The target is an HTH arsR-type domain-containing protein from the Microgenomates group.

Target sequence: MSFFLKILSEENRLRLLKELSKKENCVCDLVKSTKLSQSLISHHIADLKDFGLIKGREVGPRTYYSLTRKGQKVVQILGEVEV

Starting binder: MKLKELVDYFLEKLKDYSKPYRLLKQLKEEAENNGDYKFVAFIIFATLAKVNPELYEEAEELVEEFEKEQ

Computed backbone of the complex, before any changes:
């Protein structure tokens, strides 16, 4: 419960969700597309996963992330409130 | 339920945003069935942050007061 206020204040998490709506991404893909540091992205990924917005799929040494149904709804709804 | 009351209050404030309101109302109905109001609250507050920063600040204050009373 207490962490959802922090999720609401972070525009970078919304950027990550938008990238994940386009395709599955590993952290390295997200570094390239967002220009955010690996450590910052890993932190946001952990929060998004704990909240149930994304899921991981292990492929060898990498984990690829994609949106859950809840994550898809977040991106859908927030896209409707853009100016 | 306290979180439910916050969800109801702030969802009503989004009534003028018809598309987000409809989608959020559907999510609230799902939460009534499974009891998981955390997700609906997060979406509502994220929406408030984009469309009405004054109400977002009010929402933060009310959530903090709720957490102190736990």
């Amino acid at each position: 419960m207490s962490f959802f206020l922090k999720i609401l204040s972070e525009e970078n998490r919304l950027r990550l969700l938008k990238e994940l709506s386009k395709k599955e991404n590993c952290v390295c893909d997200l570094v390239k597309s967002t220009k955010l540091s690996q450590s910052l992205i890993s932190h946001h990924i952990a929060d998004l996963k704990d909240f149930g917005l994304i899921k991981g799929r292990e492929v060898g040494p990498r984990t690829y992330y994609s949106l859950t149904r809840k994550g898809q709804k977040v991106v859908q709804i927030l896209g409707e409130v853009e100016v | 339920m306290k979180l439910k009351e916050l969800v109801d209050y702030f969802l009503e404030k989004l009534k003028d945003y018809s598309k987000p309101y409809r989608l959020l109302k559907q999510l609230k109905e799902e939460a009534e069935n499974n009891g998981d109001y955390k997700f609906v609250a997060f979406i509502i507050f994220a929406t408030l942050a984009k469309v009405n920063p004054e109400l977002y600040e009010e929402a933060e204050e009310l959530v903090e007061e709720f957490e102190k009373e736990q």

All structures and binding outcomes here are computed predictions, not experimental measurements.

Trial 1 combines L3->K, P20->I and F45->W in the binder. L3, in helix 1, has no consistent target contact, P20 in helix 2 rests against target V81, and F45 in helix 3 lies on target F4 and L8. Relative to the start, the predicted interaction is weaker. The variant cannot be placed reliably on the target. Tryptophan may be too bulky beside F4 and L8, but any of the three substitutions could be responsible.

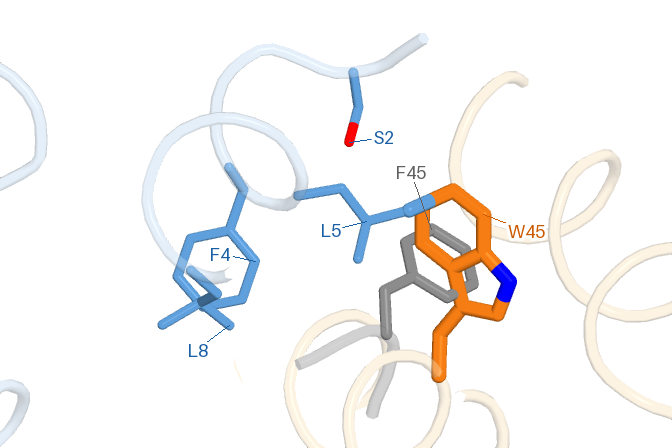
F45->W, with the old side chain in gray, the new one in orange, and target S2, F4, L5 and L8 in blue. Dashes in these pictures mark polar contacts in a single prediction; the text goes by what most predictions agree on, which may be fewer bonds.

Trial 2 makes E67->Y in helix 4, where the glutamate touches target S2 and hydrogen bonds to its backbone. Binding is computed to be weaker. No dependable bound arrangement emerges, perhaps because tyrosine cannot reproduce the carboxylate's hold on the target's N-terminal backbone.

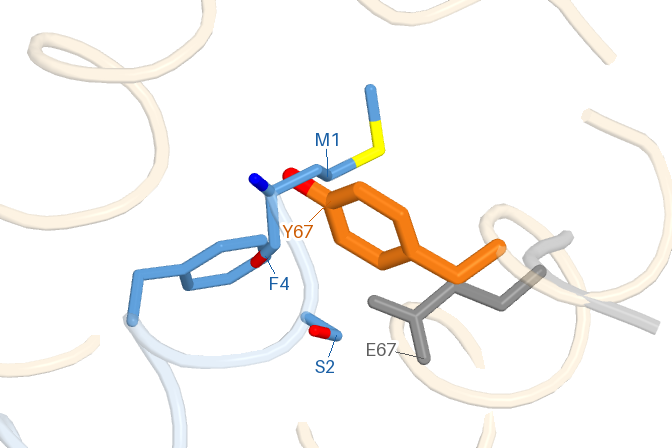
E67->Y, overlaid on the earlier design's pose, near target M1, S2 and F4.

Trial 3 changes helix 3 with F39->W, F42->Y and K50->V. F39 sits against target L53, K70 and V74, F42 against target F4, I7 and F51, and K50 against target V81. The combination is predicted to reduce affinity. Its docking is uncertain. Enlarging both phenylalanines could crowd this largely nonpolar surface, though their effects cannot be separated from the loss of the lysine.

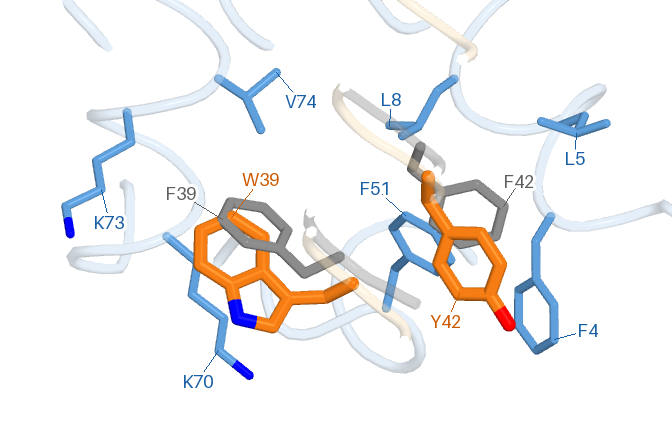
F42->Y and F39->W among target residues including F4, L8, F51, K70 and V74.

Trial 4 tries L23->A, F39->E and V51->A. L23 in helix 2 contacts target I77, while in helix 3, F39 covers target L53, K70 and V74 and V51 meets target V81. With these substitutions, contact with the target should weaken. The model settles on no trustworthy complex. Trimming two hydrophobic side chains and putting a charge beside L53 and V74 plausibly costs too much nonpolar packing.

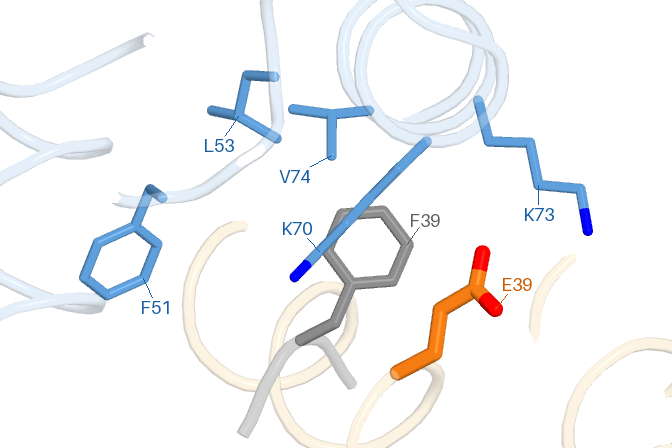
F39->E with target F51, L53, K70, K73 and V74.

Trial 5 is K19->D, at a helix 2 lysine lying against target E80. The predicted effect is unfavorable for binding, so the starting sequence is still the working design. There is no reliable geometry to inspect, but repulsion between aspartate and E80 is a reasonable explanation.

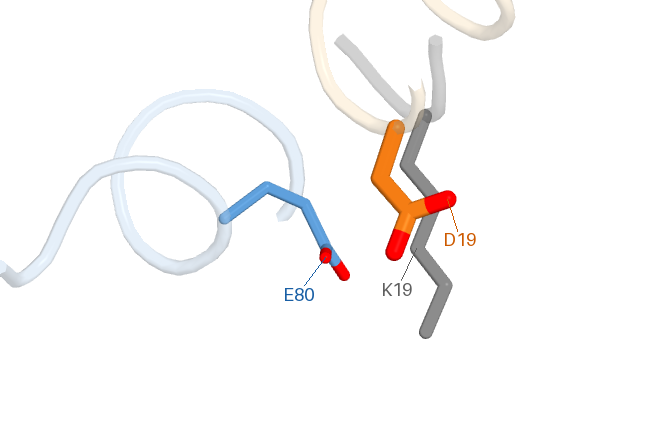
K19->D beside target E80.

Trial 6 makes V63->I in helix 4, where valine touches target F4 and L5. The modelled interaction is about as strong as before, and the substitution is not kept. Isoleucine only grazes target S2, so its extra carbon apparently adds no useful packing.

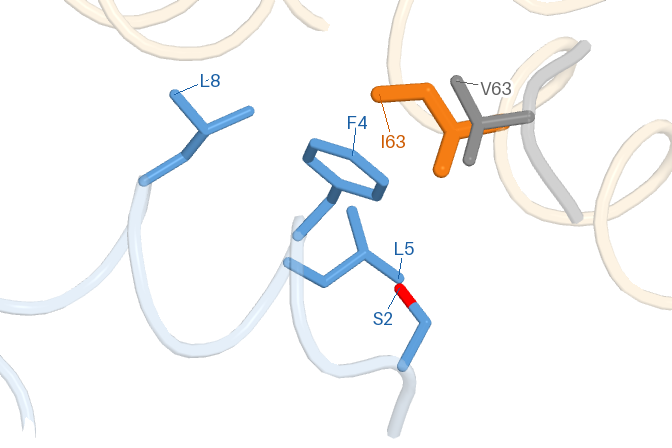
V63->I with target S2, F4, L5 and L8.

Trial 7 makes F42->M, replacing the helix 3 ring that contacts target F4, I7 and F51. Binding is computed to be tighter, and this becomes the working design. Methionine lies against target I7, L8 and L53. Elsewhere, binder E60 gains contact with target K6, and binder F45 leaves target F4. A flexible nonpolar chain probably follows this hydrophobic surface better than a rigid ring does.

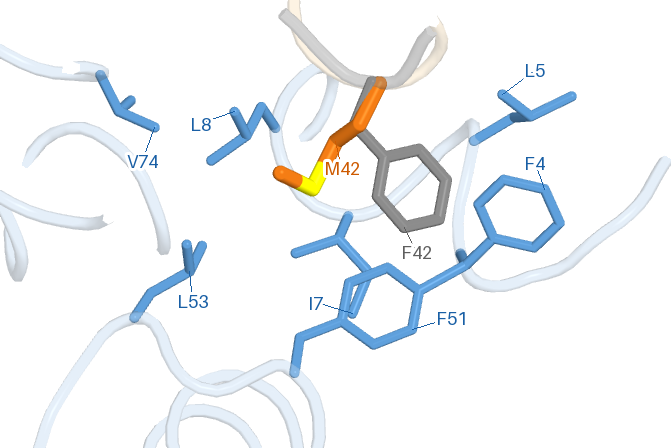
F42->M among target residues including F4, I7, L8, F51 and L53.

Trial 8 tries T47->V in helix 3, where threonine now only brushes target L78 and V81. The change is predicted to enhance affinity and is carried forward. Valine lightly touches target I77, L78 and V81, while binder L27 loses contact with I77. These contacts explain little, but swapping a hydroxyl for a methyl may suit the nonpolar surroundings without demanding more room.

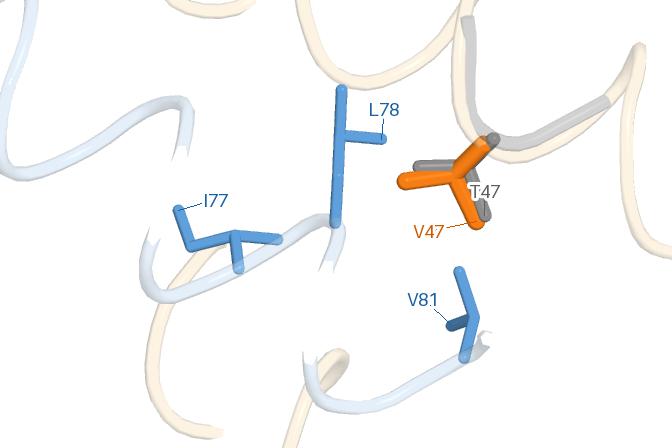
T47->V facing target I77, L78 and V81.

Trial 9 makes M42->Y. In the current model, this helix 3 methionine contacts target L8, F51 and L53. With tyrosine there, binding is expected to weaken, so methionine stays. The ring reaches target F4, I7, L8 and F51 but not L53, and binder L27 regains target I77. Methionine has now outperformed both aromatics, which suggests that fit matters more here than size. Burying the hydroxyl may add a further cost.

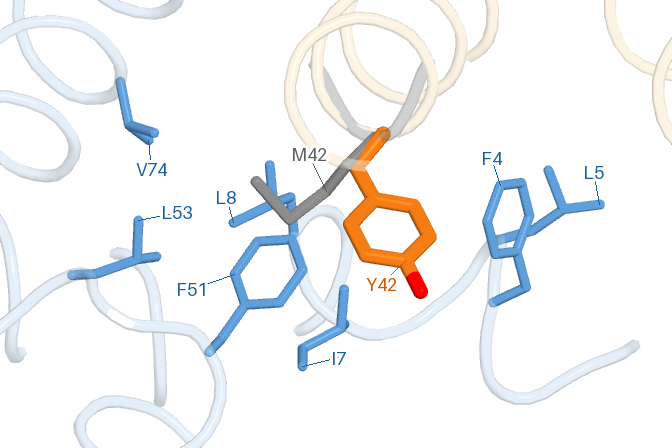
M42->Y among target residues including F4, I7, L8, F51 and L53.

Trial 10 combines Y9->K, K38->E and K50->R. Y9 in helix 1 has no regular target partner. In helix 3, K38 touches target F4, and K50 lies along target L78 and V81 while forming a salt bridge with target E82. The predicted effect is strongly favorable, and all three enter the working design. K9 stays off the target, E38 still touches F4, and R50 keeps the E82 bridge without the packing. Binder D36 gains a salt bridge to target K70, while binder P20 and L23 lose target E80 and Q76, respectively. Arginine's broad charged group or the altered charge distribution may help, but no single substitution can be credited.

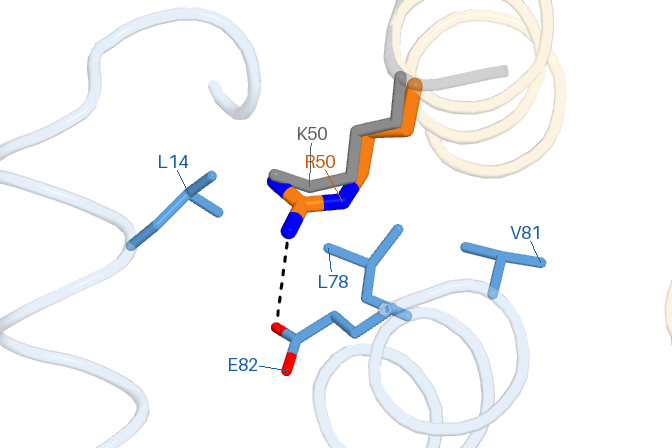
K50->R with target L14, L78, V81 and E82.

Trial 11 is E64->D, at a helix 4 position with no lasting target contact. Relative to the working design, the predicted interaction is essentially unchanged, and E64 is retained. Aspartate also stays clear of the target and carries the same charge, which probably explains the result.

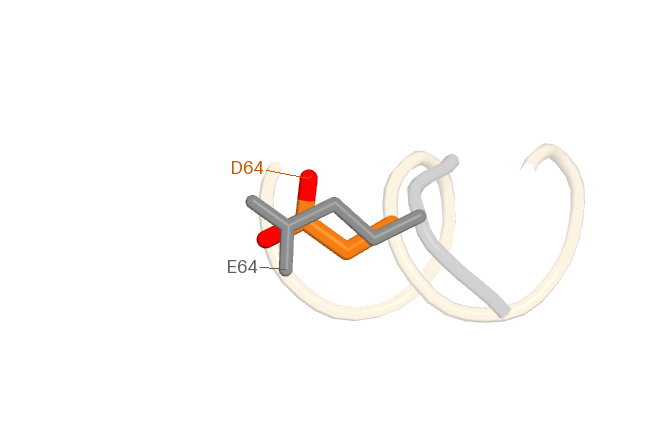
E64->D, with no target residue near enough to show.

Trial 12 makes V63->M in helix 4, where valine now rests on target L5. Binding is computed to be much weaker, and the substitution is dropped. Methionine still touches L5, and target K6 gains both packing from binder F45 and a salt bridge from binder E60. The contacts do not explain the loss, though the longer side chain might disturb how the target's N-terminal segment sits.

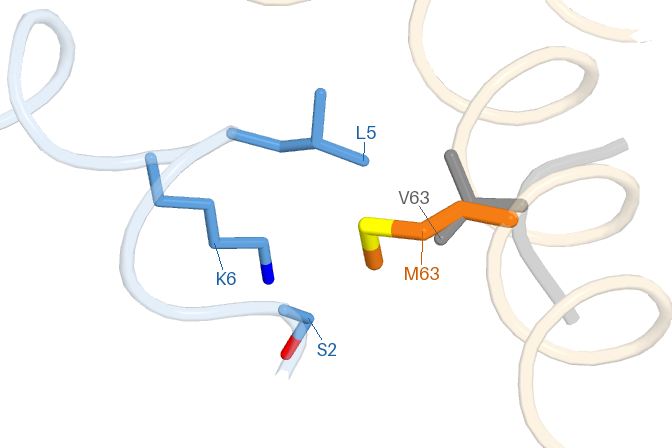
V63->M near target S2, L5 and K6.

Trial 13 tries F66->Y, at a helix 4 residue that does not consistently reach the target. The change is modelled as roughly neutral for affinity and is not adopted. Binder L27 picks up target K73 and I77, but the tyrosine itself finds no stable partner, so its hydroxyl presumably has little to contribute.

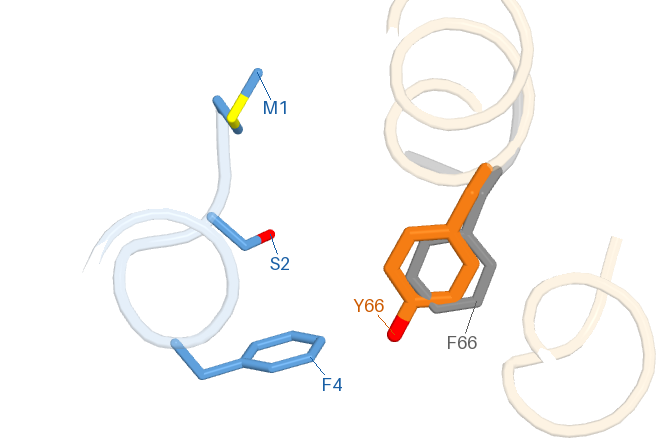
F66->Y with target M1, S2 and F4.

Trial 14 combines K19->N, D36->E and V51->W. K19 in helix 2 forms a salt bridge with target E80, the loop residue D36 forms one with target K70, and V51 in helix 3 touches target V81. Binding is expected to weaken, so none is kept. N19 loses E80, E36 hardly reaches K70, and W51 remains on V81. Target I77 also trades binder L24 for L27. The lost salt bridges are a likely cause, consistent with K19->D, although the tryptophan may contribute.

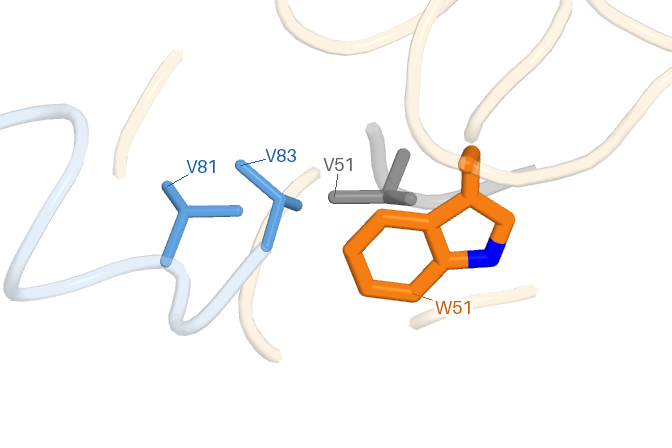
V51->W beside target V81 and V83.

Trial 15 is N52->S, in the loop after helix 3, where asparagine has no persistent target contact. The predicted effect is about neutral, and N52 stays. Serine does not engage the target either, so this exchange of small polar residues probably leaves the interface alone.

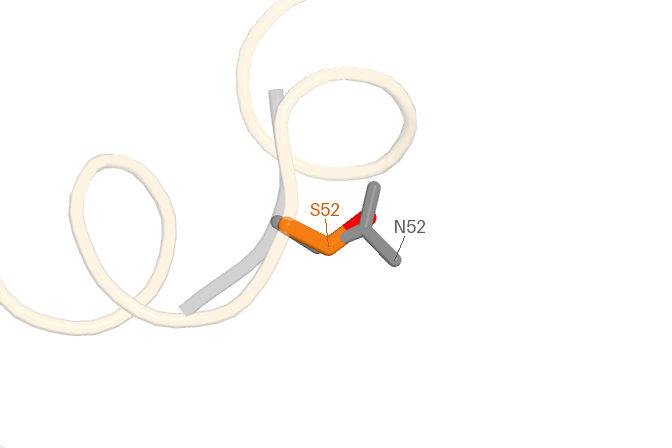
N52->S, with no target residue close enough to draw.

Trial 16 brings together K15->R, P20->V and K28->R. K15 in a loop and K28 in helix 2 lack steady target partners, while P20 sits on target V81. Relative to the working design, the predicted interaction is stronger, and all three are carried forward. Neither arginine engages the target, V20 keeps the V81 contact, and binder L27 gains target K73 and I77. Valine may let helix 2 settle more closely, but it is not tested alone, and the similar P20->I belongs to a combination that fares worse in trial 1.

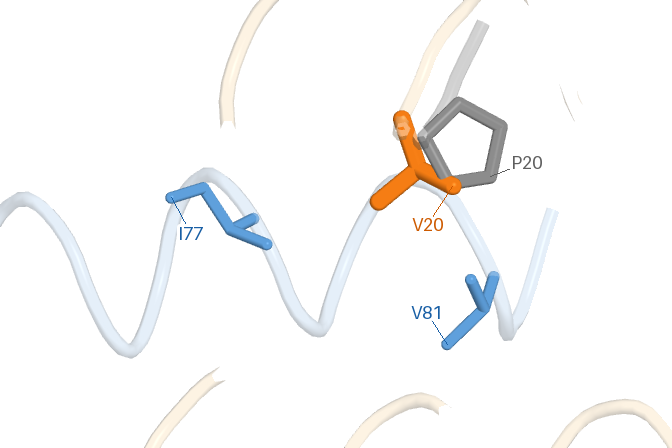
P20->V with target I77 and V81.

Trial 17 makes D16->G, A46->G and V63->M. The loop residue D16 has no consistent target contact, A46 in helix 3 touches target L8, and V63 in helix 4 meets target M1 and L5. The set is predicted to reduce affinity and is discarded. G46 only skims target L8 and L78, and M63 keeps L5 but loses M1. Binder V47 gains packing with L78, while target S9 gains contact with binder A49 and a hydrogen bond from binder Y56. V63->M is a suspect given trial 12, and the glycines may also loosen the binder's fold.

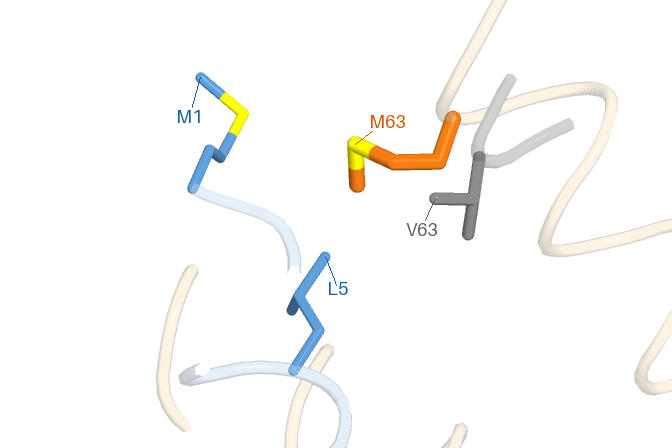
V63->M beside target M1 and L5.

Trial 18 alters helix 3 with E38->L, F45->L and R50->M. E38 touches target F4, and F45 covers target M1 and L5. R50 is now modelled against target V81, with a salt bridge to target E11 and a hydrogen bond to the backbone of target L8. Binding is computed to be much weaker, and the working design stands. On the target, L38 contacts L5 and F51, L45 contacts L5 and K6, and M50 contacts L78, V81 and E82. Binder E60 gains a salt bridge to K6, but binder L23 and F39 lose target I77 and L53, respectively. The new packing probably cannot replace arginine's polar bonds or the phenylalanine ring, though their shares are unresolved.

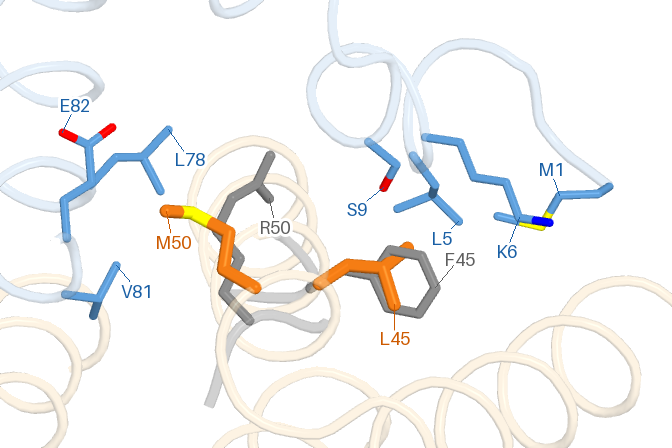
R50->M and F45->L with target residues including M1, L5, K6, L78, V81 and E82.

The best design overall carries Y9->K, K15->R, P20->V, K28->R, K38->E, F42->M, T47->V and K50->R. It is predicted to bind far better than the start, with a confidently modelled interface.

Its sequence: MKLKELVDKFLEKLRDYSKVYRLLKQLREEAENNGDYEFVAMIIFAVLARVNPELYEEAEELVEEFEKEQ

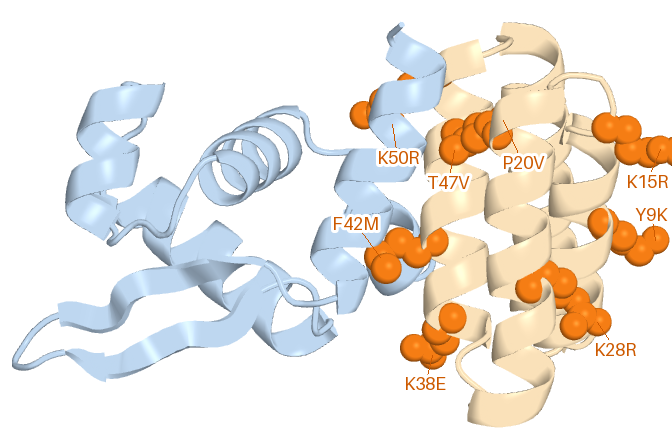
The whole final complex, with the target in pale blue, the binder in pale orange, and side chains that differ from the start as orange spheres.

For this target, the predictions favor a closely fitted hydrophobic face centered on binder helix 3. F39 and I43 together cover target L53, V74 and I77, the small A46 meets target L8, and F45 lies on target M1 and L5. The clearest preferences, each from a single substitution, are flexible methionine over an aromatic at 42 and valine over threonine at 47. Binder V20, L23, L24, L27 and V51 extend the nonpolar surface along the target helix bearing K73, I77 and V81, and position 63 suits a compact branched residue.

Around that face, the predictions favor charged partners: binder D36 for target K70, E67 for target S2, and R50 near target E11 or E82, although arginine is only tested in combination. Lysine is also preferred at binder position 19, near target E80, even though that contact is absent from the final model.

The predictions argue against aspartate at 19, tyrosine at 42 or 67, and methionine at 63. More tentatively, because the evidence comes from combined substitutions, they disfavor replacing F39 or F45, shrinking the hydrophobic contact residues, and removing the positive charge at 50.